The surface this nanobody covers is a patch of helices on LuxU, a phosphorelay protein from Vibrio. Every structure and effect described here comes from a structure prediction model, with no binding measured.

Target sequence: MIKYRIDEALFQKSTGAEFTSNKGIHFRRLAVSGLKALHADVIEQSYSNKTLAHRLKGIVSACGLNDVASVCQKLELYDGVLNEKRTRKIISDMALNSICSLSI

Starting binder: EVQLVESGGGLVQPGGSLRLSCAASGFTFSLYVMYWVRQAPGKGLEWVSEIFSDGDLTKYADSVEGRFTISRDNAKNTLYLQMNSLRPEDTAVYYCAKFNFSYSGGRLYFGSRGQGTLVTVSS

In silico complex, binder last:
């Protein structure tokens, strides 16, 4: 598991809560719940990679995971050109590592 | 297709009790934070209670804490709200809602909700 750097200043600007405050911890738990549901959808192959990348981007950008959000944007933009199986693995790994990065 | 079907509403006297149920289908219920929200006549939606996916963490609005208990049975795909010591101000349509993380403009948004079940608290 890889822990990503979190831009805590952006987290606070985005959410209105400090990363380690009670409100910040609550927001992180909700984000982790969303990421776990997303990861299950990746494993079940229930949605296109474009849709999964879009959903992952929405969660991680709210949480100050800027580099993950940038990769998600590129995966979404270049859908149809990229290897589908490798792209799905990248989305899966980023979701798991984002869970690790936001977990208490 | 996500489906949420609320039941158990009705007419009850102040001080009485009701238990609401929400039958869920079309998604993996055990993975999602679930909510109860309510809408009193002529008012907006009010958040009532939430429960995390494994049932370990619950939260309540101040107006209902100590009187209402949220619970879930993941094996039955069912969400519950036990409402005790009911008051006239609890009169509302109660909705079960599935949390989808959608964050915009400093707010989290609910996902799908059902059609609701009416609770009327009146003498």
């Amino acid at each position: 598991m890889i822990k990503y750097r979190i831009d805590e200043a952006l987290f606070q600007k985005s959410t209105g809560a400090e990363f380690t405050s009670n409100k910040g911890i609550h927001f992180r738990r909700l984000a982790v719940s969303g990421l776990k549901a997303l990861h299950a959808d990746v494993i079940e192959q229930s949605y296109s990679n474009k849709t999964l990348a879009h959903r992952l981007k929405g969660i991680v950008s709210a949480c100050g995971l800027n580099d993950v959000a940038s990769v998600c944007q590129k995966l979404e933009l270049y859908d149809g050109v990229l290897n589908e199986k490798r792209t799905r693995k990248i989305i899966s790994d980023m979701a798991l590592n984002s869970i690790c990065s936001l977990s208490i | 297709e996500v489906q949420l079907v609320e039941s158990g509403g009705g007419l009850v006297q102040p001080g009485g009790s009701l238990r609401l149920s929400c039958a869920a289908s079309g998604f993996t219920f055990s993975l999602y934070v679930m909510y109860w929200v309510r809408q009193a006549p002529g008012k907006g939606l009010e958040w009532v209670s939430e429960i995390f996916s494994d049932g370990d963490l619950t939260k309540y609005a101040d107006s209902v804490e100590g009187r209402f208990t949220i619970s879930r049975d993941n094996a039955k795909n069912t969400l519950y709200l036990q409402m005790n010591s009911l008051r006239p101000e609890d009169t509302a349509v109660y909705y079960c809602a599935k949390f989808n993380f959608s964050y915009s403009g400093g707010r989290l948004y609910f996902g799908s909700r059902g059609q609701g079940t009416l609770v009327t608290v009146s003498s």

Numbering is sequential along each chain, not by an antibody scheme. At the start, the binder's Leu31 and Tyr32 rest on target Ala37, while its Val33, Phe52, Phe99 and Phe101 gather around target Leu30. Each mutant edits the baseline, meaning the best binder so far, and is compared with it.

## Mutant 1

What happens if Phe99→Asp puts a charge into CDR3?

Result: Predicted affinity falls. Phe99 lies against target Leu30, and with aspartate the binder cannot be placed confidently. A carboxylate is probably a poor partner for that hydrophobic side chain.

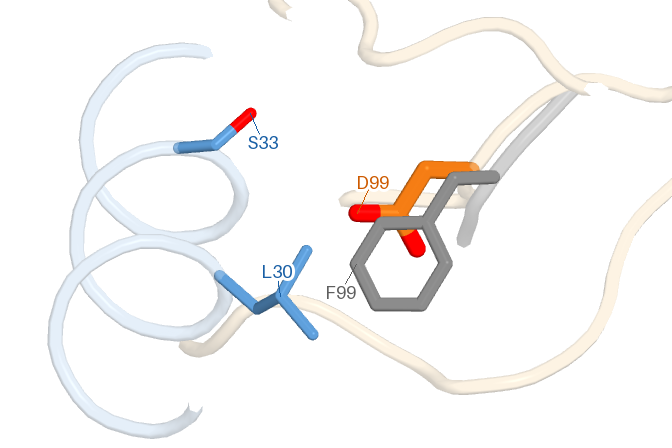
Phe99→Asp on the baseline's pose near target Leu30 and Ser33, with the old side chain gray, the new one orange and target residues blue. Here and below, any dashes link polar atoms that lie close in one sampled model; the text follows the consensus of the predictions, so the two can differ.

## Mutant 2

How does Tyr103→Ser, also in CDR3, fare?

Result: It lowers predicted affinity. Tyrosine reaches target Ser14 and Ala62, whereas the mutant has no reliable placement. Serine keeps a hydroxyl but may be too short to span the gap.

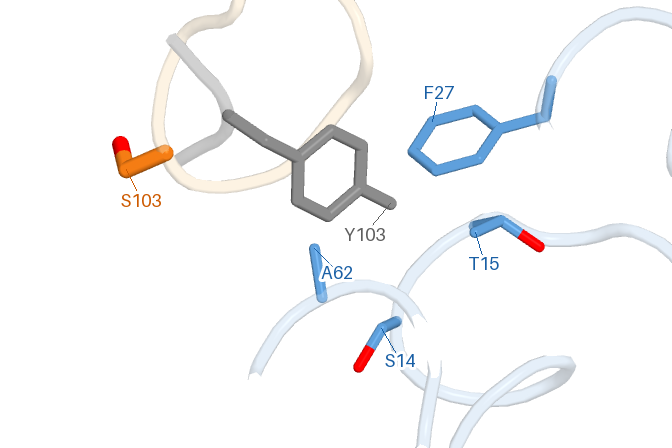
Tyr103→Ser near target Ser14 and Ala62.

## Mutant 3

What about combining Phe99→Glu + Ser102→Gly + Tyr103→Leu + Leu108→Trp in CDR3?

Result: Predicted affinity drops. Rings that met target Leu30, Ser14 and Ala62 are gone, and the pose becomes uncertain. No single edit can be blamed.

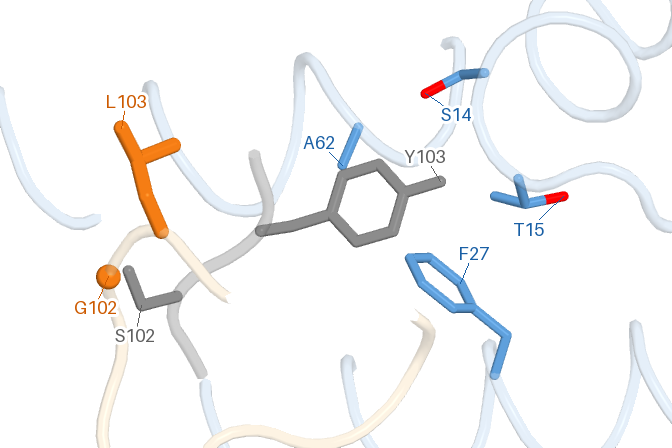
Tyr103→Leu and Ser102→Gly on the baseline's pose near target Ser14 and Ala62.

## Mutant 4

Where does Leu31→Arg + Leu57→Trp + Phe99→Leu + Tyr103→Arg take us?

Result: Predicted affinity rises, and this becomes the baseline. In a shifted pose, CDR1's Arg31 keeps the contact with target Ala37, adds Ala40, and forms salt bridges to target Asp41 and Glu44. In CDR2, Trp57 leans on target Arg29, which leucine only grazed.

Leu99 still meets target Leu30, and Arg103 trades tyrosine's contacts for a hydrogen bond to target His54. Charge pairing plausibly helps, but the edits arrive together and share the credit.

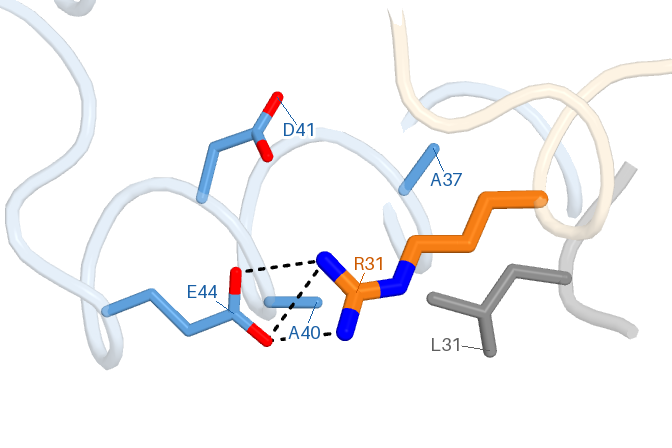
Leu31→Arg near target Ala37, Ala40, Asp41 and Glu44.

## Mutant 5

What does a hydrophobic swap, Arg103→Leu, do?

Result: Predicted affinity falls steeply. Leucine cannot make arginine's hydrogen bond to target His54, and no dependable pose emerges. The position seems to want length and polarity.

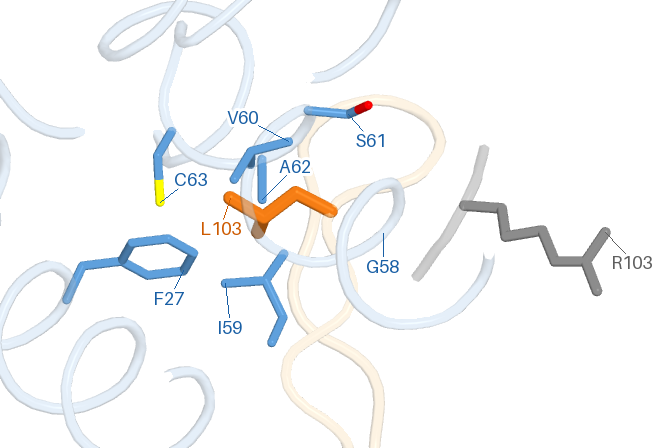
Arg103→Leu on the baseline's pose near target Gly58, Ile59 and Ala62.

## Mutant 6

And with company, as Val33→Phe + Trp57→Leu + Arg103→Leu + Gly111→Asp?

Result: The fall in predicted affinity is large. The binder's side chains facing target Leu30, Arg29 and His54 change, and its placement is unresolved. Arg103→Leu alone could account for that, leaving the other edits unjudged.

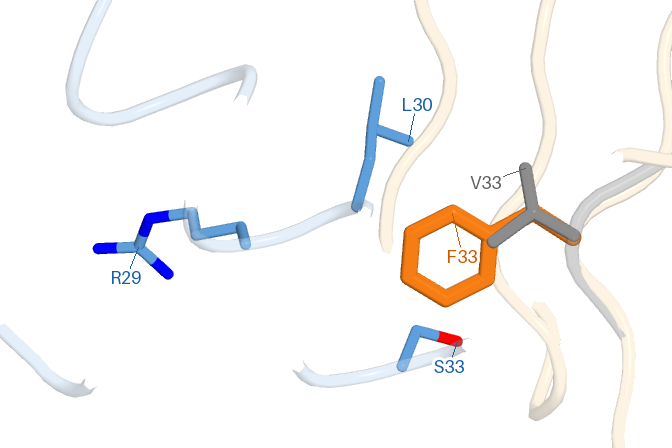
Val33→Phe on the baseline's pose near target Arg29, Leu30 and Ser33.

## Mutant 7

Does moving a methyl branch, Leu108→Ile, matter?

Result: Predicted affinity rises, so Ile108 joins the baseline. Leucine at this CDR3 position contacts target Leu30; isoleucine also engages target Phe27. Its shape probably fits this hydrophobic patch more closely.

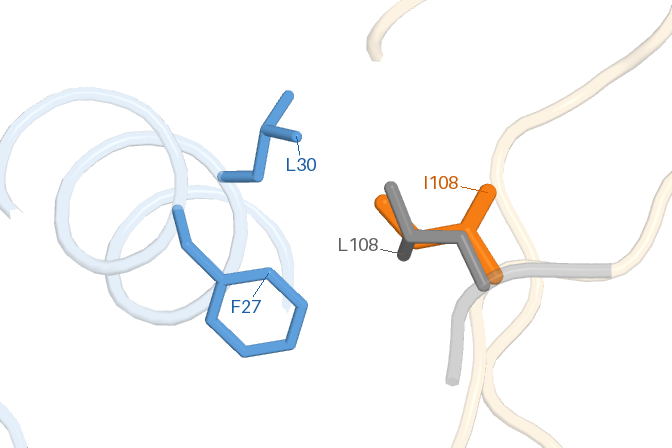
Leu108→Ile near target Phe27 and Leu30.

## Mutant 8

What if Arg31→Leu restores the starting residue?

Result: Predicted affinity drops sharply. Arginine spans target Ala37 and Ala40, while leucine reaches only Ala37. The salt bridges are not evident in this baseline, so arginine's advantage may lie in reach as well as attraction to nearby acids.

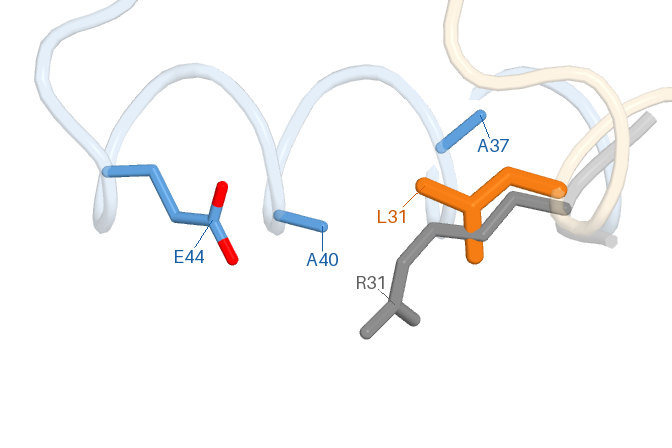
Arg31→Leu near target Ala37, Ala40 and Glu44.

## Mutant 9

How does Arg103→Leu behave with Ile108 present?

Result: Again, predicted affinity falls a long way. Here arginine simply rests against target His54, yet replacing it still leaves the pose in doubt. Its value probably goes beyond the hydrogen bond.

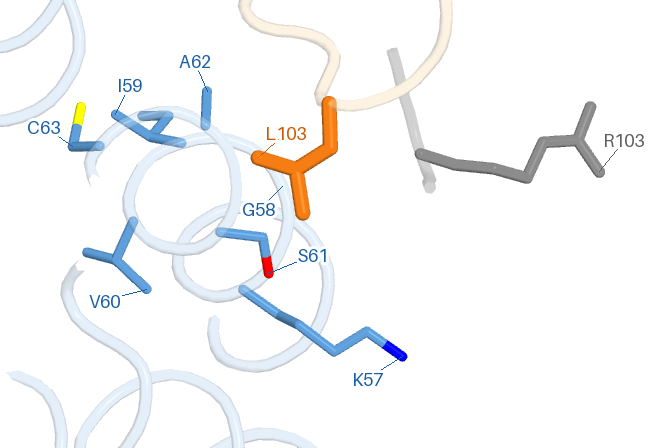
Arg103→Leu on the baseline's pose near target Lys57, Gly58 and Ala62.

## Mutant 10

What comes of Phe52→Tyr + Ser53→Thr + Phe101→Tyr + Ser102→Tyr?

Result: Predicted affinity plunges. In the baseline, Phe52 covers target His26, Arg29 and Leu30, and Phe101 nestles among target Phe27, Leu30, Ala31 and Ile59. The mutant finds no convincing fit, perhaps through added bulk and hydroxyls, though the edits cannot be separated here.

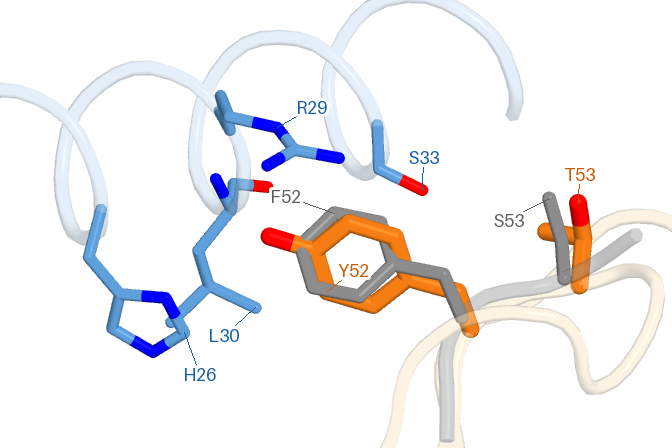
Phe52→Tyr and Ser53→Thr near target His26, Arg29, Leu30 and Ser33.

## Mutant 11

What is the effect of Phe101→Thr?

Result: It cuts predicted affinity heavily. Small, polar threonine presumably cannot fill the ring's hydrophobic site among target Phe27, Leu30, Ala31 and Ile59, and the binder's position becomes unclear.

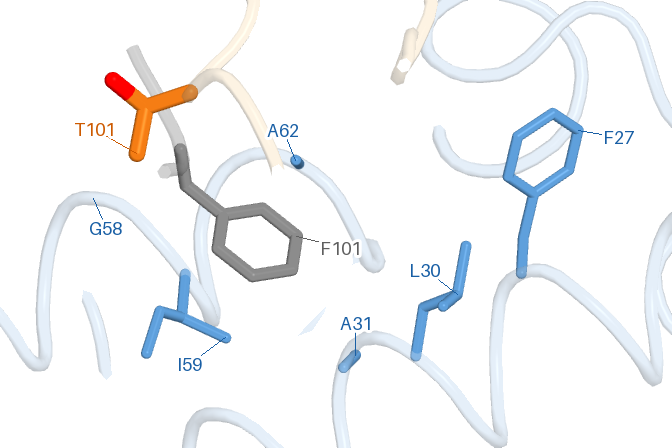
Phe101→Thr near target Phe27, Leu30, Ala31 and Ile59.

## Mutant 12

And if the ring stays, with Phe101→Tyr?

Result: Predicted affinity falls sharply here too. An added hydroxyl is enough to leave the pose unsettled. The hydrophobic site around target Phe27 and Ile59 may offer it neither room nor a hydrogen-bond partner.

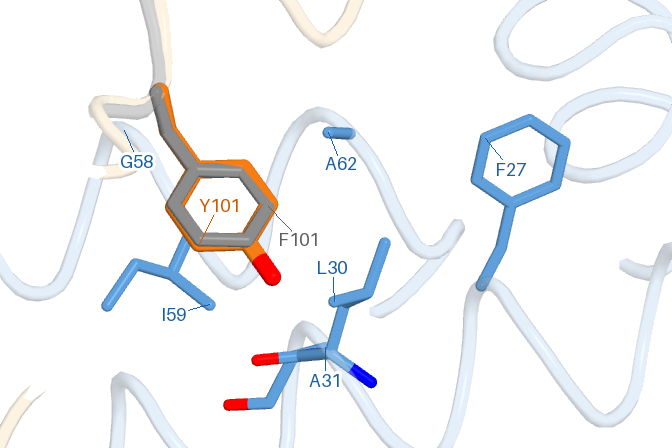
Phe101→Tyr near target Phe27, Leu30, Ala31 and Ile59.

## Mutant 13

In CDR2, what does Phe52→Leu change?

Result: A large drop in predicted affinity follows. Without the ring across target His26, Arg29 and Leu30, no trustworthy arrangement appears. Leucine is also hydrophobic, which suggests that the broad, flat face matters.

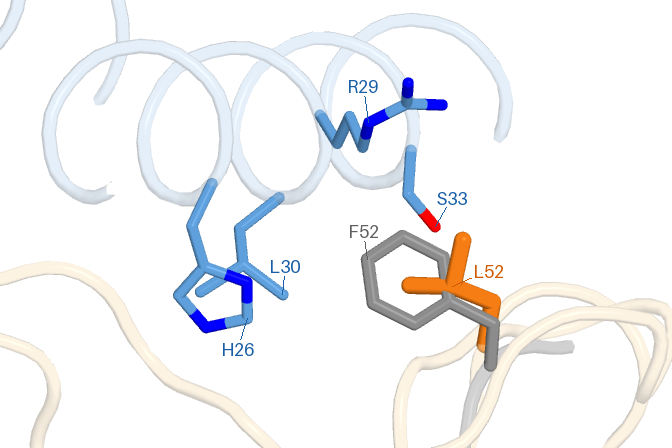
Phe52→Leu near target His26, Arg29 and Leu30.

## Mutant 14

What about exchanging an acid for a ring, Glu50→Tyr?

Result: Predicted affinity ends up far lower. This CDR2 glutamate hydrogen-bonds to target His26, and the mutant cannot be positioned reliably. Bulky, neutral tyrosine likely cannot reproduce that pairing.

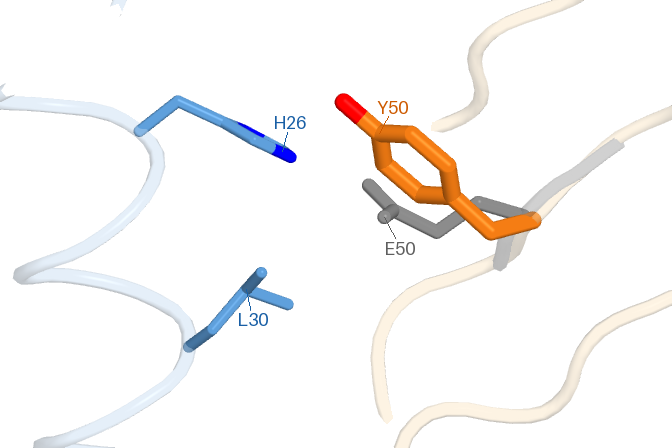
Glu50→Tyr on the baseline's pose near target His26 and Leu30.

## Mutant 15

How does Trp57→Leu + Leu99→Arg + Ser102→Gly + Ile108→Trp compare?

Result: Predicted affinity falls markedly. The binder's Leu99 and Ile108 both bear on target Leu30, while its Trp57 and Ser102 now make only glancing contacts. Charge and bulk beside target Leu30 could explain the mutant's uncertain pose, but neither is tested alone.

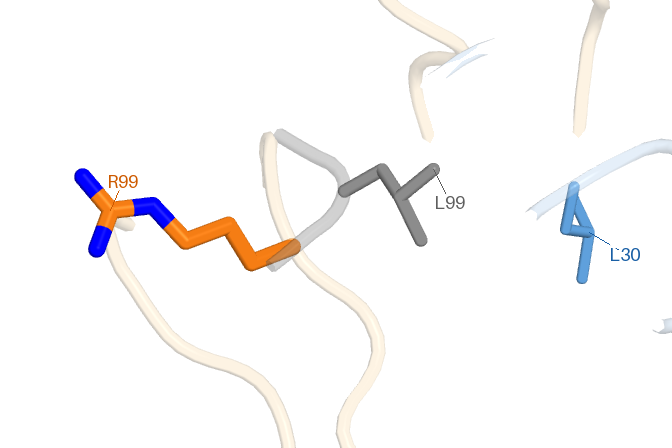
Leu99→Arg on the baseline's pose near target Leu30.

## Mutant 16

What does a larger CDR1 ring, Tyr35→Trp, bring?

Result: It brings a steep fall in predicted affinity. Tyrosine just brushes target Leu30, and tryptophan makes no consistent target contact. So small a contact change does not explain the loss.

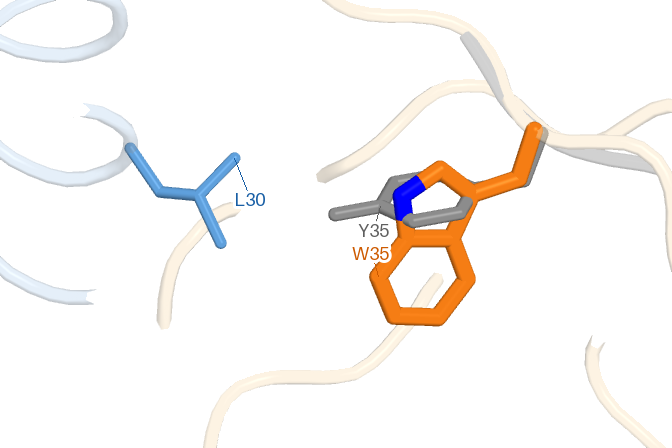
Tyr35→Trp near target Leu30.

## Mutant 17

What happens when Ser53→Pro puts proline into CDR2?

Result: Predicted affinity rises, and Pro53 enters the baseline. Both residues only skim target Ser33, and the binder's Phe52 loses its contact with target His26, so contacts do not explain the gain. Proline may stiffen the loop in a suitable shape.

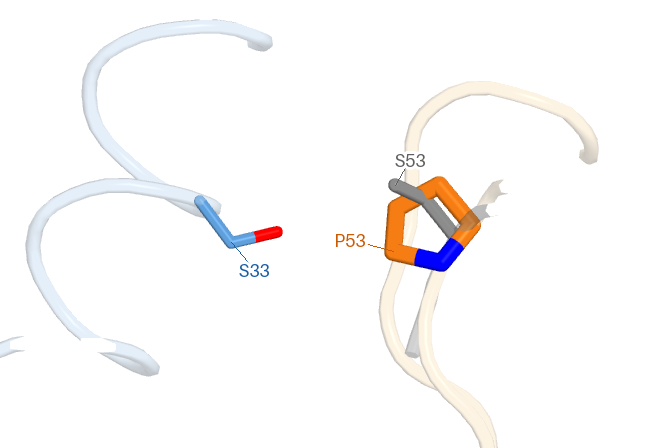
Ser53→Pro near target Ser33.

## Mutant 18

Which way does Phe101→Arg move things?

Result: Predicted affinity falls greatly. The binder adopts a different pose, with arginine touching and hydrogen-bonding to target Ser46 instead of occupying phenylalanine's hydrophobic site. Burying a charge there is probably too costly.

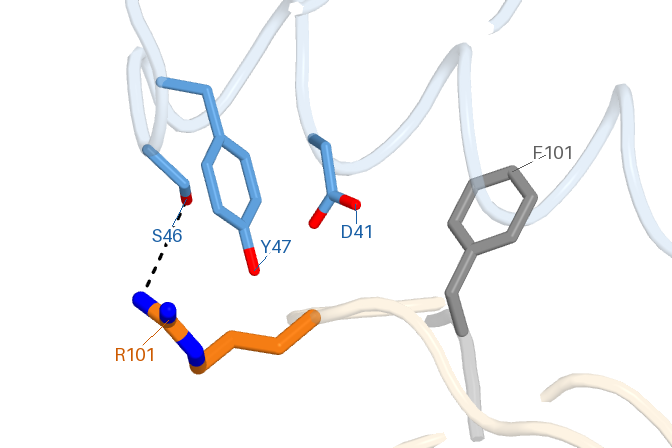
Phe101→Arg near target Asp41, Ser46 and Tyr47, with the baseline laid onto the mutant's pose.

## What does LuxU want?

The best design is mutant 17, with predicted affinity far above the start and a confidently modelled interface. It carries Leu31→Arg + Ser53→Pro + Leu57→Trp + Phe99→Leu + Tyr103→Arg + Leu108→Ile.

Final binder: EVQLVESGGGLVQPGGSLRLSCAASGFTFSRYVMYWVRQAPGKGLEWVSEIFPDGDWTKYADSVEGRFTISRDNAKNTLYLQMNSLRPEDTAVYYCAKLNFSRSGGRIYFGSRGQGTLVTVSS

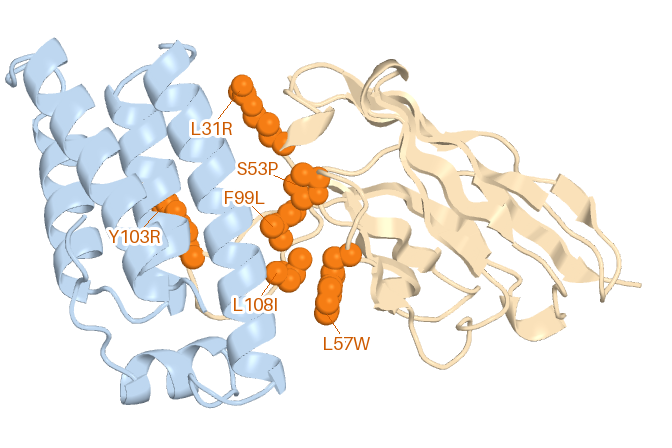
The final complex, with the target pale blue, the binder pale orange and side chains that differ from the start as orange spheres.

The predictions favor a hydrophobic core around target Phe27 and Leu30, built from the binder's Val33, Phe52, Leu99, Phe101 and Ile108. Shape counts: phenylalanine beats leucine at 52, and isoleucine beats it at 108.

Around that core, they favor long, charged binder side chains: Arg31 reaching over target Ala37 and Ala40 to a salt bridge with Glu44, Glu50 hydrogen-bonding to target His26, and Arg103 against target His54, despite the like charge of target Lys57 nearby. The binder's Tyr32 adds a hydrogen bond to target Arg55, and proline is preferred to serine at 53.

They argue against polar or charged groups at binder position 101, leucine at 31 or 103, tyrosine at 50, tryptophan at 35 and, less certainly, any charge at 99.